# Fitting a nanobody to a Flavobacterium PsbP domain

An exposed patch of aromatic side chains bordered by charged loops poses a chemical problem: a binder must cover the greasy surface without stranding polar groups away from water. Such a site was the subject here, on a PsbP C-terminal domain-containing protein from Flavobacterium.

Target sequence: MILLFITGCGFAQNKLVNTSSADTLKISSHKEFGYSIKPPVWFKEKISQDNIYGGTFPAIDQIENAVIITGFKKTDFTSFEDFTRIYITGNTFGKPALFSKEHIWYGRNEYDLKKIPHGVSSRVFTFYKNKIYHNQFVLLETSNAFLFINFCATPETYDKNFTKFTEFLESIITE

Starting nanobody: DVQLVESGGGLVQPGGSLRLSCAASESTISTYHIAWYRQGPGEQRELVAVITDGGETKYADSVKGRFTISRDNAKNMVYLLMSNLRPEDTAVYYCNRLELGPWGQGTQVTVSS

Predicted structure:
Amino acid sequence: MILLFITGCGFAQNKLVNTSSADTLKISSHKEFGYSIKPPVWFKEKISQDNIYGGTFPAIDQIENAVIITGFKKTDFTSFEDFTRIYITGNTFGKPALFSKEHIWYGRNEYDLKKIPHGVSSRVFTFYKNKIYHNQFVLLETSNAFLFINFCATPETYDKNFTKFTEFLESIITE
Amino acid sequence: DVQLVESGGGLVQPGGSLRLSCAASESTISTYHIAWYRQGPGEQRELVAVITDGGETKYADSVKGRFTISRDNAKNMVYLLMSNLRPEDTAVYYCNRLELGPWGQGTQVTVSS
Repeated sequence: MILLFITGCGFAQNKLVNTSSADTLKISSHKEFGYSIKPPVWFKEKISQDNIYGGTFPAIDQIENAVIITGFKKTDFTSFEDFTRIYITGNTFGKPALFSKEHIWYGRNEYDLKKIPHGVSSRVFTFYKNKIYHNQFVLLETSNAFLFINFCATPETYDKNFTKFTEFLESIITE
Repeated sequence: DVQLVESGGGLVQPGGSLRLSCAASESTISTYHIAWYRQGPGEQRELVAVITDGGETKYADSVKGRFTISRDNAKNMVYLLMSNLRPEDTAVYYCNRLELGPWGQGTQVTVSS
């Protein structure tokens, strides 16, 4: 189900956003969190609020992968390293809920942790309602914030959409 | 990709026990999260148990208290100890890196009087 998959990716709100071909070229500004984004034309925006931006990828076999950007104040953490520990490197069951208490974090594959400009990236496995999701977590530091970017896929769709996820990442302009 | 090989299945009476093994012949398994799955006749594959690279575990409700997943990194093995087996545990059992990588042939467990 498209709705269940979006919920499994941690969408807080399932309100449809009307896609307008002319309006999808607009920059979405998230000044409080130090970034803006002009999403790729294939991206279906589903939520845009001050601290949350996200939407879906074109369907593969009726499955829509999703991506969500969540902004956090830097004061919510003691450091970027602490932010990284909470979401990636401190990978134990029973961690505080990533998205909700119904999501269970299974940790990362050790070989997937990579340093990138302004942050780190890792493949992370999550479990929700008896399904395993293959995620790419990207953690960035901006001038104002820490960003948690979650590309959420199934085992079957992760590789097929990873190039599109890379394109989505390149559309983010940090300050 | 790492190929994992399942073994240890068989025919057992209700209430019996079996230990399944999950091995990789050419790779170290100690850095991986490993899960056991099972698939009954005409059913979809379902998650049974997970063990993280750090040794933390989670179980499906249907097997909690009866099954134990463990790892022995020195022997490069992950195990599923199944106790108090029931007919509904009859399935082909598979291990996998949380559905990352190819599925093996599995090992058949049949619980029958």

All structures and effects on binding were computed, not measured, and reflect a model's judgment of the interface. Numbering is sequential along each chain, with no antibody scheme.

Initially, the binder's CDR3 loop laid L98 against target F125 and I132, and L100 against target R123 and H134. Binder H33, in CDR1, hydrogen-bonded to the backbone of target R108, while CDR2 met target F93, Y106 and F127. At each step, a script changed residues in the parent sequence, meaning the best binder so far.

## CDR3 and the flank of CDR2

In step 1, applying Y59W+R97P was predicted to raise binding. Binder position 59, in CDR2, had no lasting target contact before or after, and proline at 97 removed only a glancing contact with target N109. The contacts did not explain the gain, although proline may have stiffened CDR3. Both changes entered the parent sequence.

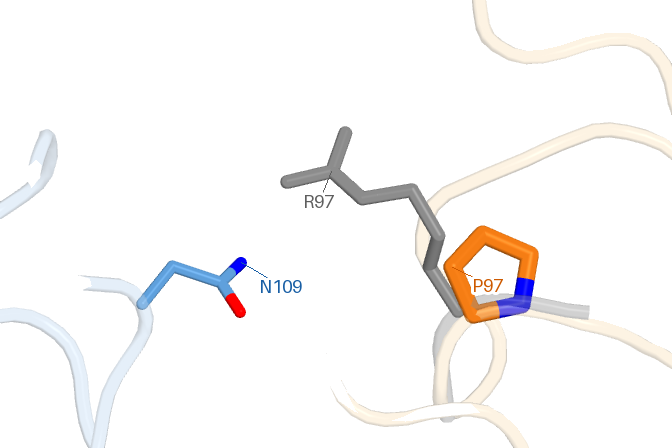
R97P beside target N109, with the old side chain gray, the new one orange and the target blue. Each close-up shows one of several predicted models, with close polar atoms joined by dashes; the description keeps to bonds found in a majority of the models.

In step 2, K58Q+L98M+L100I appeared to compromise modelled binding. Binder Q58 traded target I104 for F127, binder M98 added target Y106, and binder T52 gained target F93. However, binder I100 kept only target F125, losing R123 and H134. Isoleucine branches closer to the backbone than leucine, which may have spoiled the fit. The parent sequence stayed.

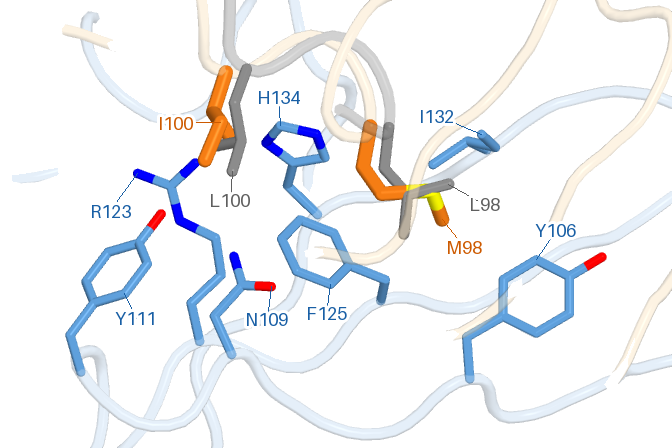
L98M+L100I among target Y106, R123, F125, I132 and H134.

In step 3, D53N+L98Q+L100F, compared with the parent sequence, was predicted to reduce affinity sharply. The variant could not be placed reliably, so its contacts were unknown. Binder D53 had only grazed the target, whereas L98 had lain against target F125 and I132. A polar amide plausibly suited that greasy surface poorly, and phenylalanine at 100 may have crowded its neighbours. None was kept.

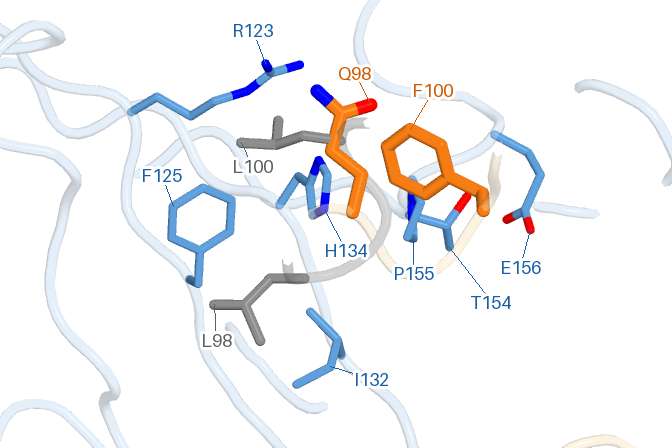
L98Q+L100F laid onto the earlier pose, near target R123, F125, I132 and H134.

With K58E+L98F+L100V, in step 4, the binder was expected to bind far less avidly. No dependable pose emerged, and the set was dropped. Both CDR3 replacements were hydrophobic, suggesting that shape mattered around target F125, but the charge reversal beside target I104 and Y106 could also have contributed.

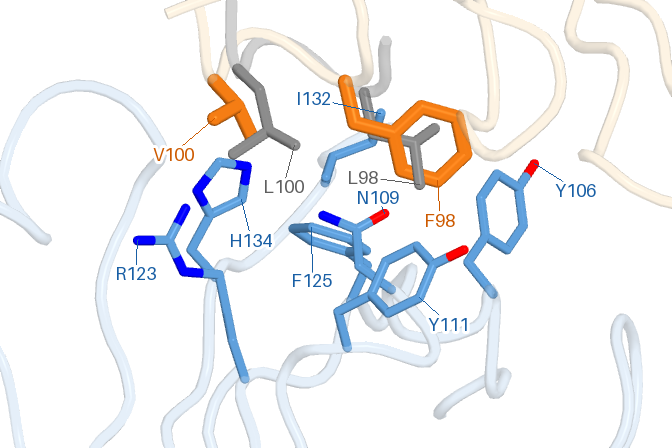
L98F+L100V with target R123, F125, I132 and H134.

## CDR1 and its neighbouring loops

Once H33R+E99L was introduced in step 5, the binder was predicted to bind much more loosely. Binder H33 had hydrogen-bonded to the backbone of target Y106 and R108, a geometry that the longer arginine probably could not copy. Replacing binder E99 removed a like charge near target E156, but also altered the side chain resting on target P155. The new arrangement was uncertain, and neither change was retained.

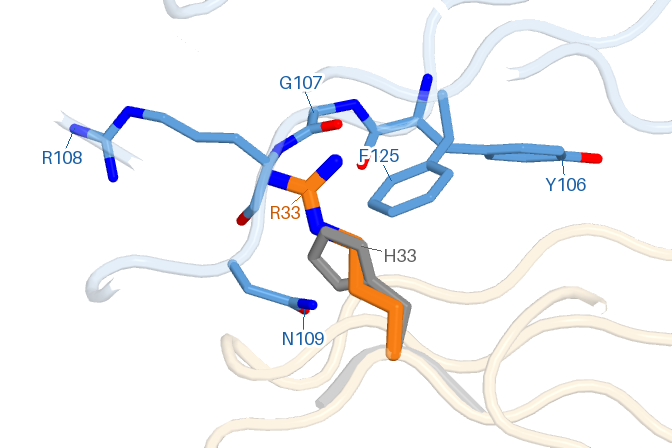
H33R superimposed on the earlier pose, beside target Y106, R108 and F125.

In step 6, judged against the parent sequence, the T31E+L98P variant's computed hold was far looser. The backbone of binder L98 had hydrogen-bonded to target H134. Proline lacks an amide hydrogen and restricts the backbone, so it may have disrupted that bond, while glutamate at 31 may have repelled target E110. No trustworthy pose was available to check either idea, and the parent sequence stood.

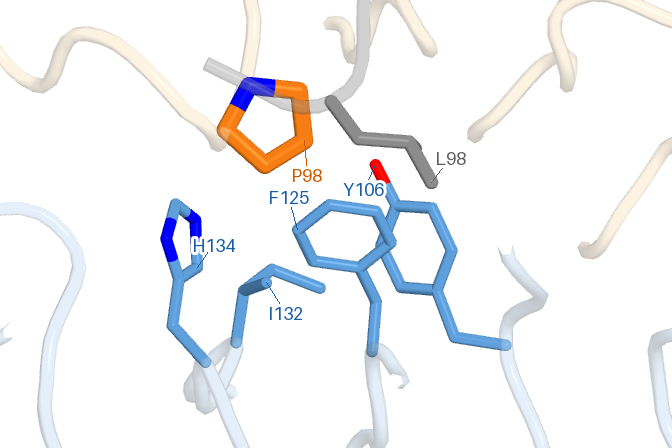
L98P facing target F125, I132 and H134.

In step 7, applying Y32Q+V50M+K58Y sent predicted binding steeply down. Binder Y32 had both leaned on and hydrogen-bonded to target Y111, while binder V50 and K58 had shared target Y106. Added bulk around Y106 was one possible cause, but the variant's placement was unresolved. It was discarded.

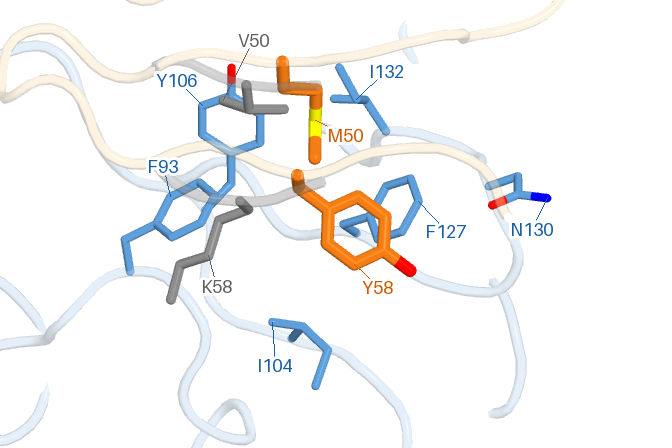
K58Y+V50M near target F93, I104, Y106 and F127.

In step 8, T31R+L98V+L100E appeared to compromise computed binding severely. Valine shortened the binder side chain that had reached target F125 and I132. Glutamate at 100 might in principle have paired with target R123, but it also put charge where leucine had covered the F125 ring. The model found no convincing pose, and nothing was carried forward.

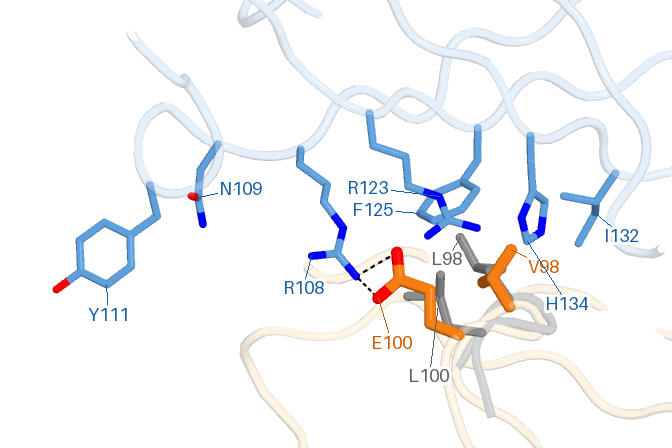
L98V+L100E beside target R123, F125, I132 and H134.

## CDR2 and the rim of the site

In step 9, D53Y+E56H+K58R, compared with the parent sequence, was predicted to enhance affinity. Binder Y53 settled against target N109 and E110, which aspartate had only brushed. Binder H56 hydrogen-bonded to target N91 and touched F93, where glutamate had made no stable contact, and binder R58 added target F93 to I104 and Y106.

Elsewhere, binder T31 gained a hydrogen bond between its backbone and that of target E110, while binder L47 lost target I132. Removing an acid near E110 and covering F93 may both have helped, though no change was isolated. All three joined the parent sequence.

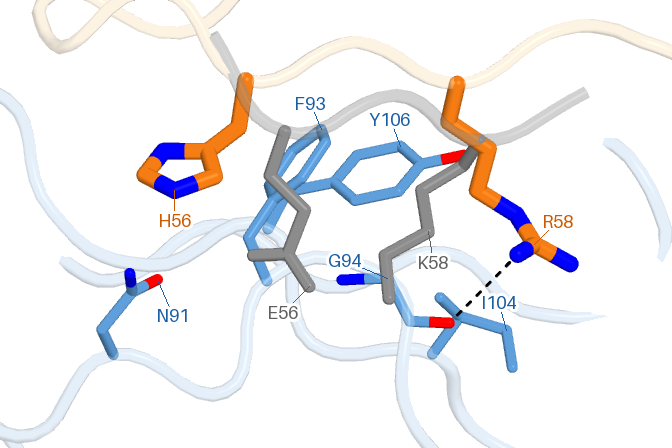
K58R+E56H with target N91, F93, I104 and Y106.

With V50N+Y53W+E99M, in step 10, the binder was expected to bind much less avidly. Asparagine put a polar group where binder V50 had met target Y106, and tryptophan may have been too large beside target N109 and E110. As in step 5, removing the charge of binder E99 did not rescue the combination. The variant had no reliable pose and was set aside.

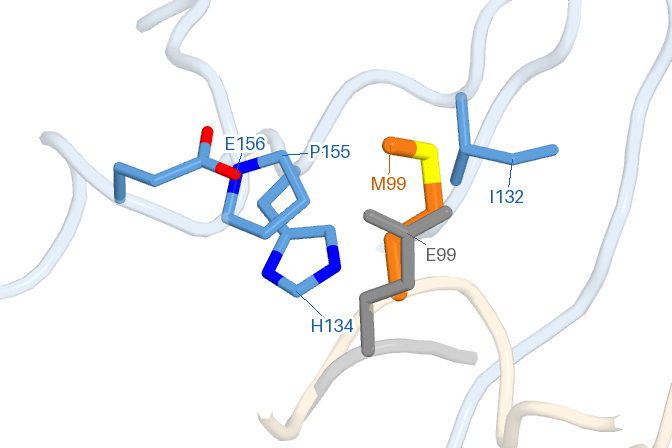
E99M near target P155 and E156.

Once T31G+E99S+L100F was made in step 11, the modelled binder bound far more loosely. Glycine removed the binder side chain that had touched target E110 and Y111, and may have loosened the backbone bonded to E110. The CDR3 changes altered residues lying against target P155 and F125. Without a credible pose, these effects could not be separated, and the parent sequence remained.

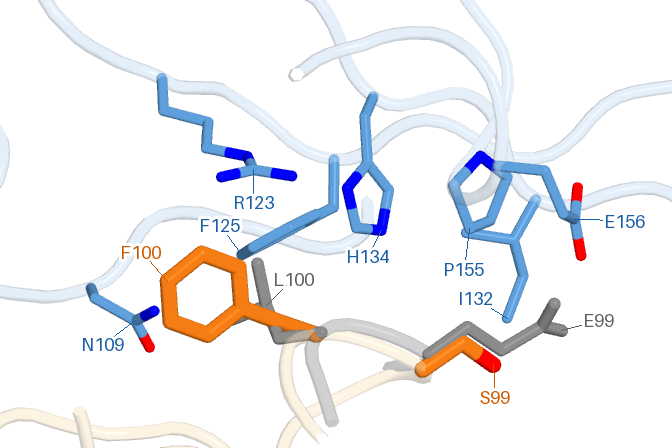
L100F+E99S among target R123, F125, H134, P155 and E156.

In step 12, the Y32L+T52F+H56L variant's predicted hold was much looser than that of the parent sequence. Leucine could not reproduce a side-chain hydrogen bond from binder H56 to target N91. Binder Y32 had rested on target N109, and T52, then without a persistent contact, may have lacked room for a ring. The complex was poorly defined, and the changes were dropped.

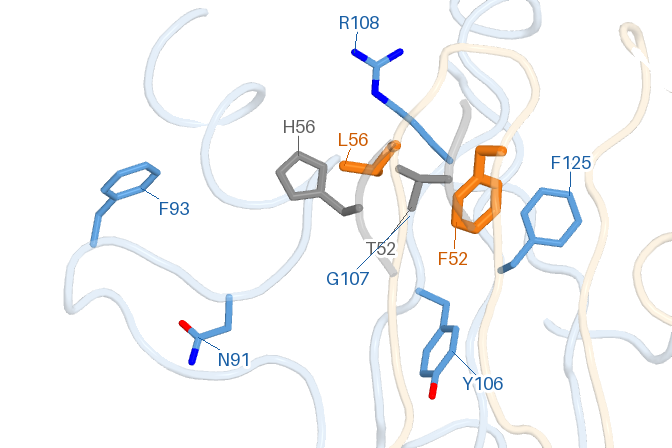
T52F+H56L near target N91, F93 and Y106.

In step 13, applying S30M+Y32K+R58N was predicted to raise binding. Binder M30 only skimmed target E110, as serine had, and binder K32 touched target N109, as tyrosine had. Binder N58 kept target F93 but gave up I104 and Y106. Contacts alone therefore did not account for the gain, although lysine may have offered longer-range attraction to target E110. This variant became the parent sequence.

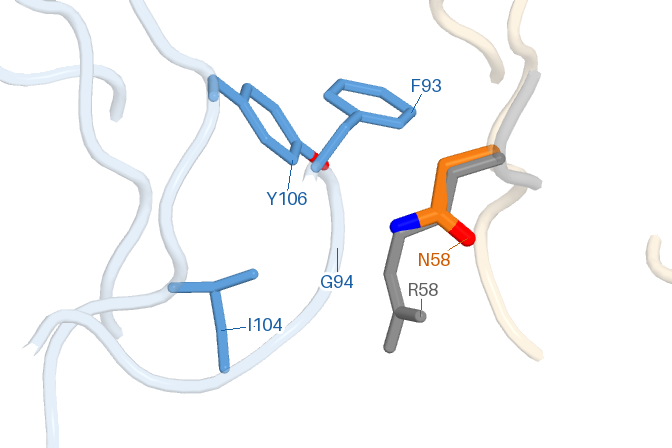
R58N beside target F93, I104 and Y106.

## Across the target's strands

In step 14, Y53S+L98I+L100S appeared to compromise predicted binding heavily. Small serines replaced the binder ring against target N109 and E110 and the leucine against target R123, F125 and H134. Less surface was probably buried, though no clear pose confirmed this. The set was not kept.

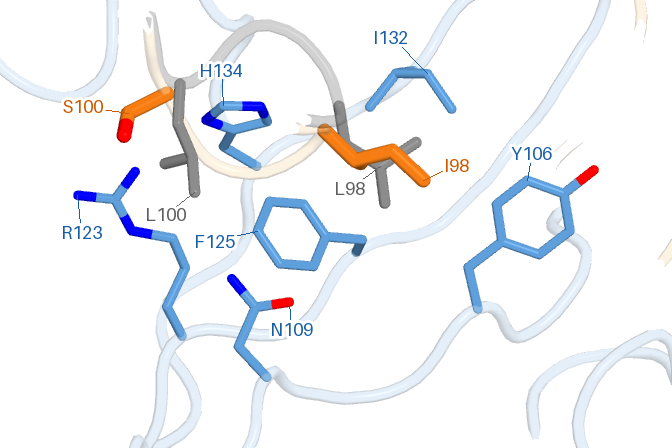
L98I+L100S overlaid on the earlier pose, with target R123, F125, I132 and H134.

In step 15, Y53H+T57S+L98I, compared with the parent sequence, was predicted to reduce affinity greatly. These were fairly conservative changes, and binder T57 had hardly met target F93. Moving the branch at binder position 98 may have upset the fit against target F125 and I132, but the smaller ring at 53 was another candidate. The pose was uncertain, and the parent sequence stayed.

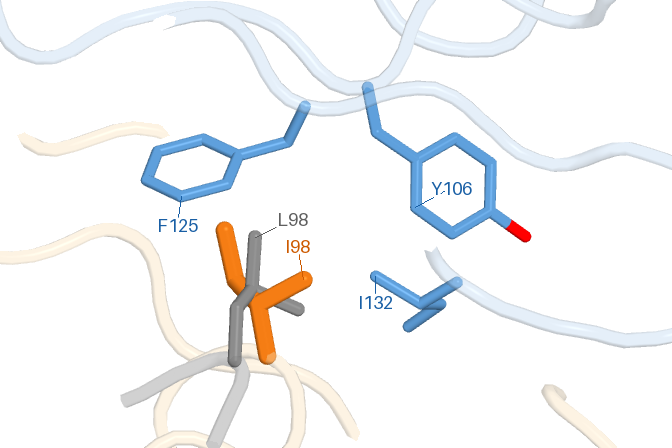
L98I with target Y106, F125 and I132.

With H33F+Y53N+L100G, in step 16, the binder was expected to bind far less avidly. Phenylalanine lacks the ring nitrogens with which binder H33 could bond to the backbone of target Y106 and R108. The other changes removed the ring beside target E110 and the side chain covering target F125. Any of these losses might have explained the unsettled pose, and all three changes were discarded.

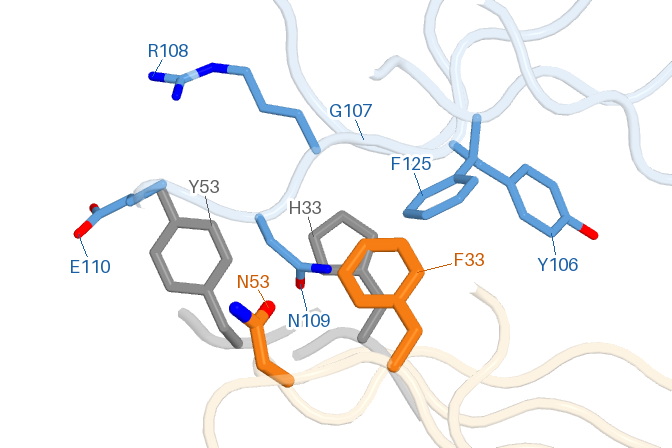
H33F+Y53N along target Y106, R108, N109 and E110.

Once V50Y+T57S+L100I was introduced in step 17, the binder was computed to bind much more loosely. L100I had accompanied lost contacts with target R123 and H134 in step 2. Here, tyrosine may also have overfilled the space between binder position 50 and target Y106. The variant could not be positioned with confidence and was not retained.

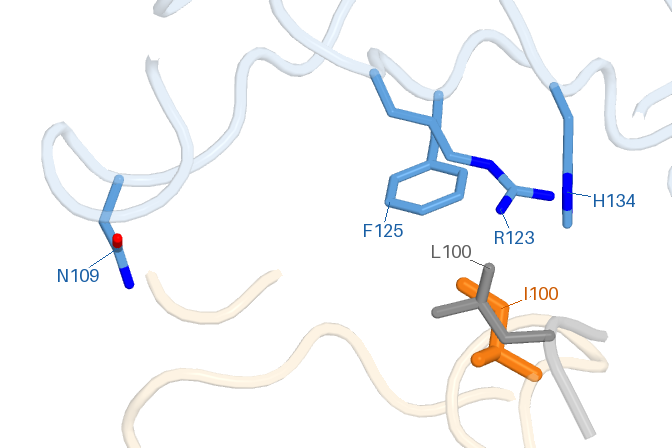
L100I near target R123, F125 and H134.

In step 18, judged against the parent sequence, the T31L+V50F+N58M variant's predicted hold was far looser. A ring again replaced compact binder V50 beside target Y106, consistent with crowding. However, binder T31 had touched target E110 and Y111, and binder N58 target F93, so the cause was ambiguous. No firm pose emerged, and the parent sequence stood.

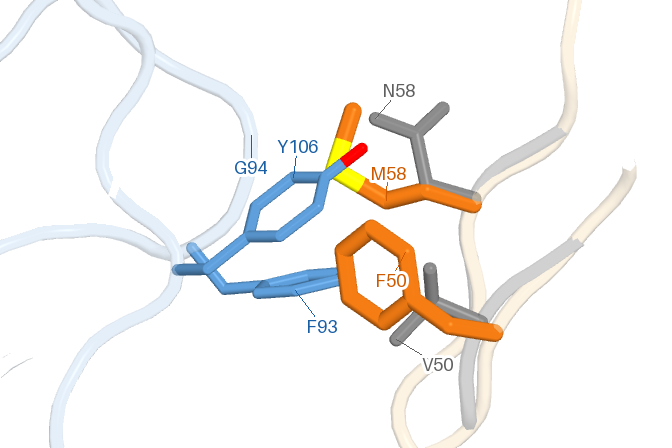
N58M+V50F laid onto the earlier pose, beside target F93 and Y106.

## The whole interface

The best design came from step 13: DVQLVESGGGLVQPGGSLRLSCAASESTIMTKHIAWYRQGPGEQRELVAVITYGGHTNWADSVKGRFTISRDNAKNMVYLLMSNLRPEDTAVYYCNPLELGPWGQGTQVTVSS

It carried S30M+Y32K+D53Y+E56H+K58N+Y59W+R97P relative to the start. Its predicted binding was far better, and its interface was modelled with confidence.

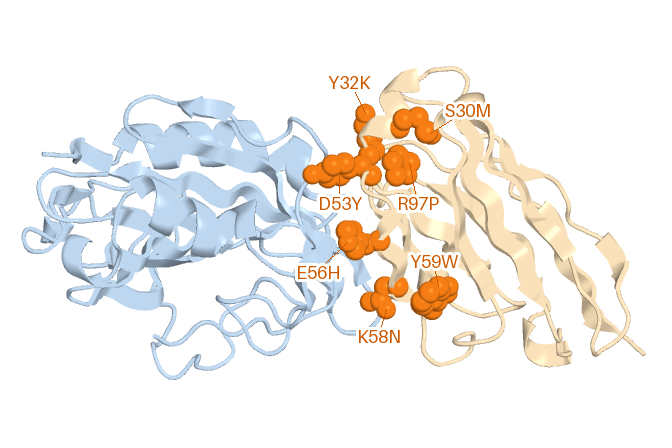
The final complex, with the target pale blue, the binder pale orange and side chains that differ from the start as orange spheres.

The predictions favored a conserved core over the target's strands. Binder L98 covered target F125 and I132 and bonded through its backbone to H134, while binder L100 met target R123, F125 and H134. Compact binder V50 sat on target Y106, binder H33 supplied hydrogen bonds to the target backbone, and binder framework residue L47 lay against target F127.

Around that core, the predictions favored binder T31 and an aromatic Y53 along the target loop containing E110, with binder K32 against target N109 and binder T52, H56 and N58 around target F93. Gains came from combinations outside the core, including one that removed two acids from CDR2. Binder E99 remained despite nearby target E156, since no combination replacing it helped.

The predictions argued against polar, shortened or reshaped replacements for the two CDR3 leucines, bulky or polar residues at binder position 50, and loss of histidine at 33. Because changes always came in groups, these preferences were inferred from recurring patterns, which favored keeping the core's shape and hydrogen bonds while adjusting charge and coverage at the rim.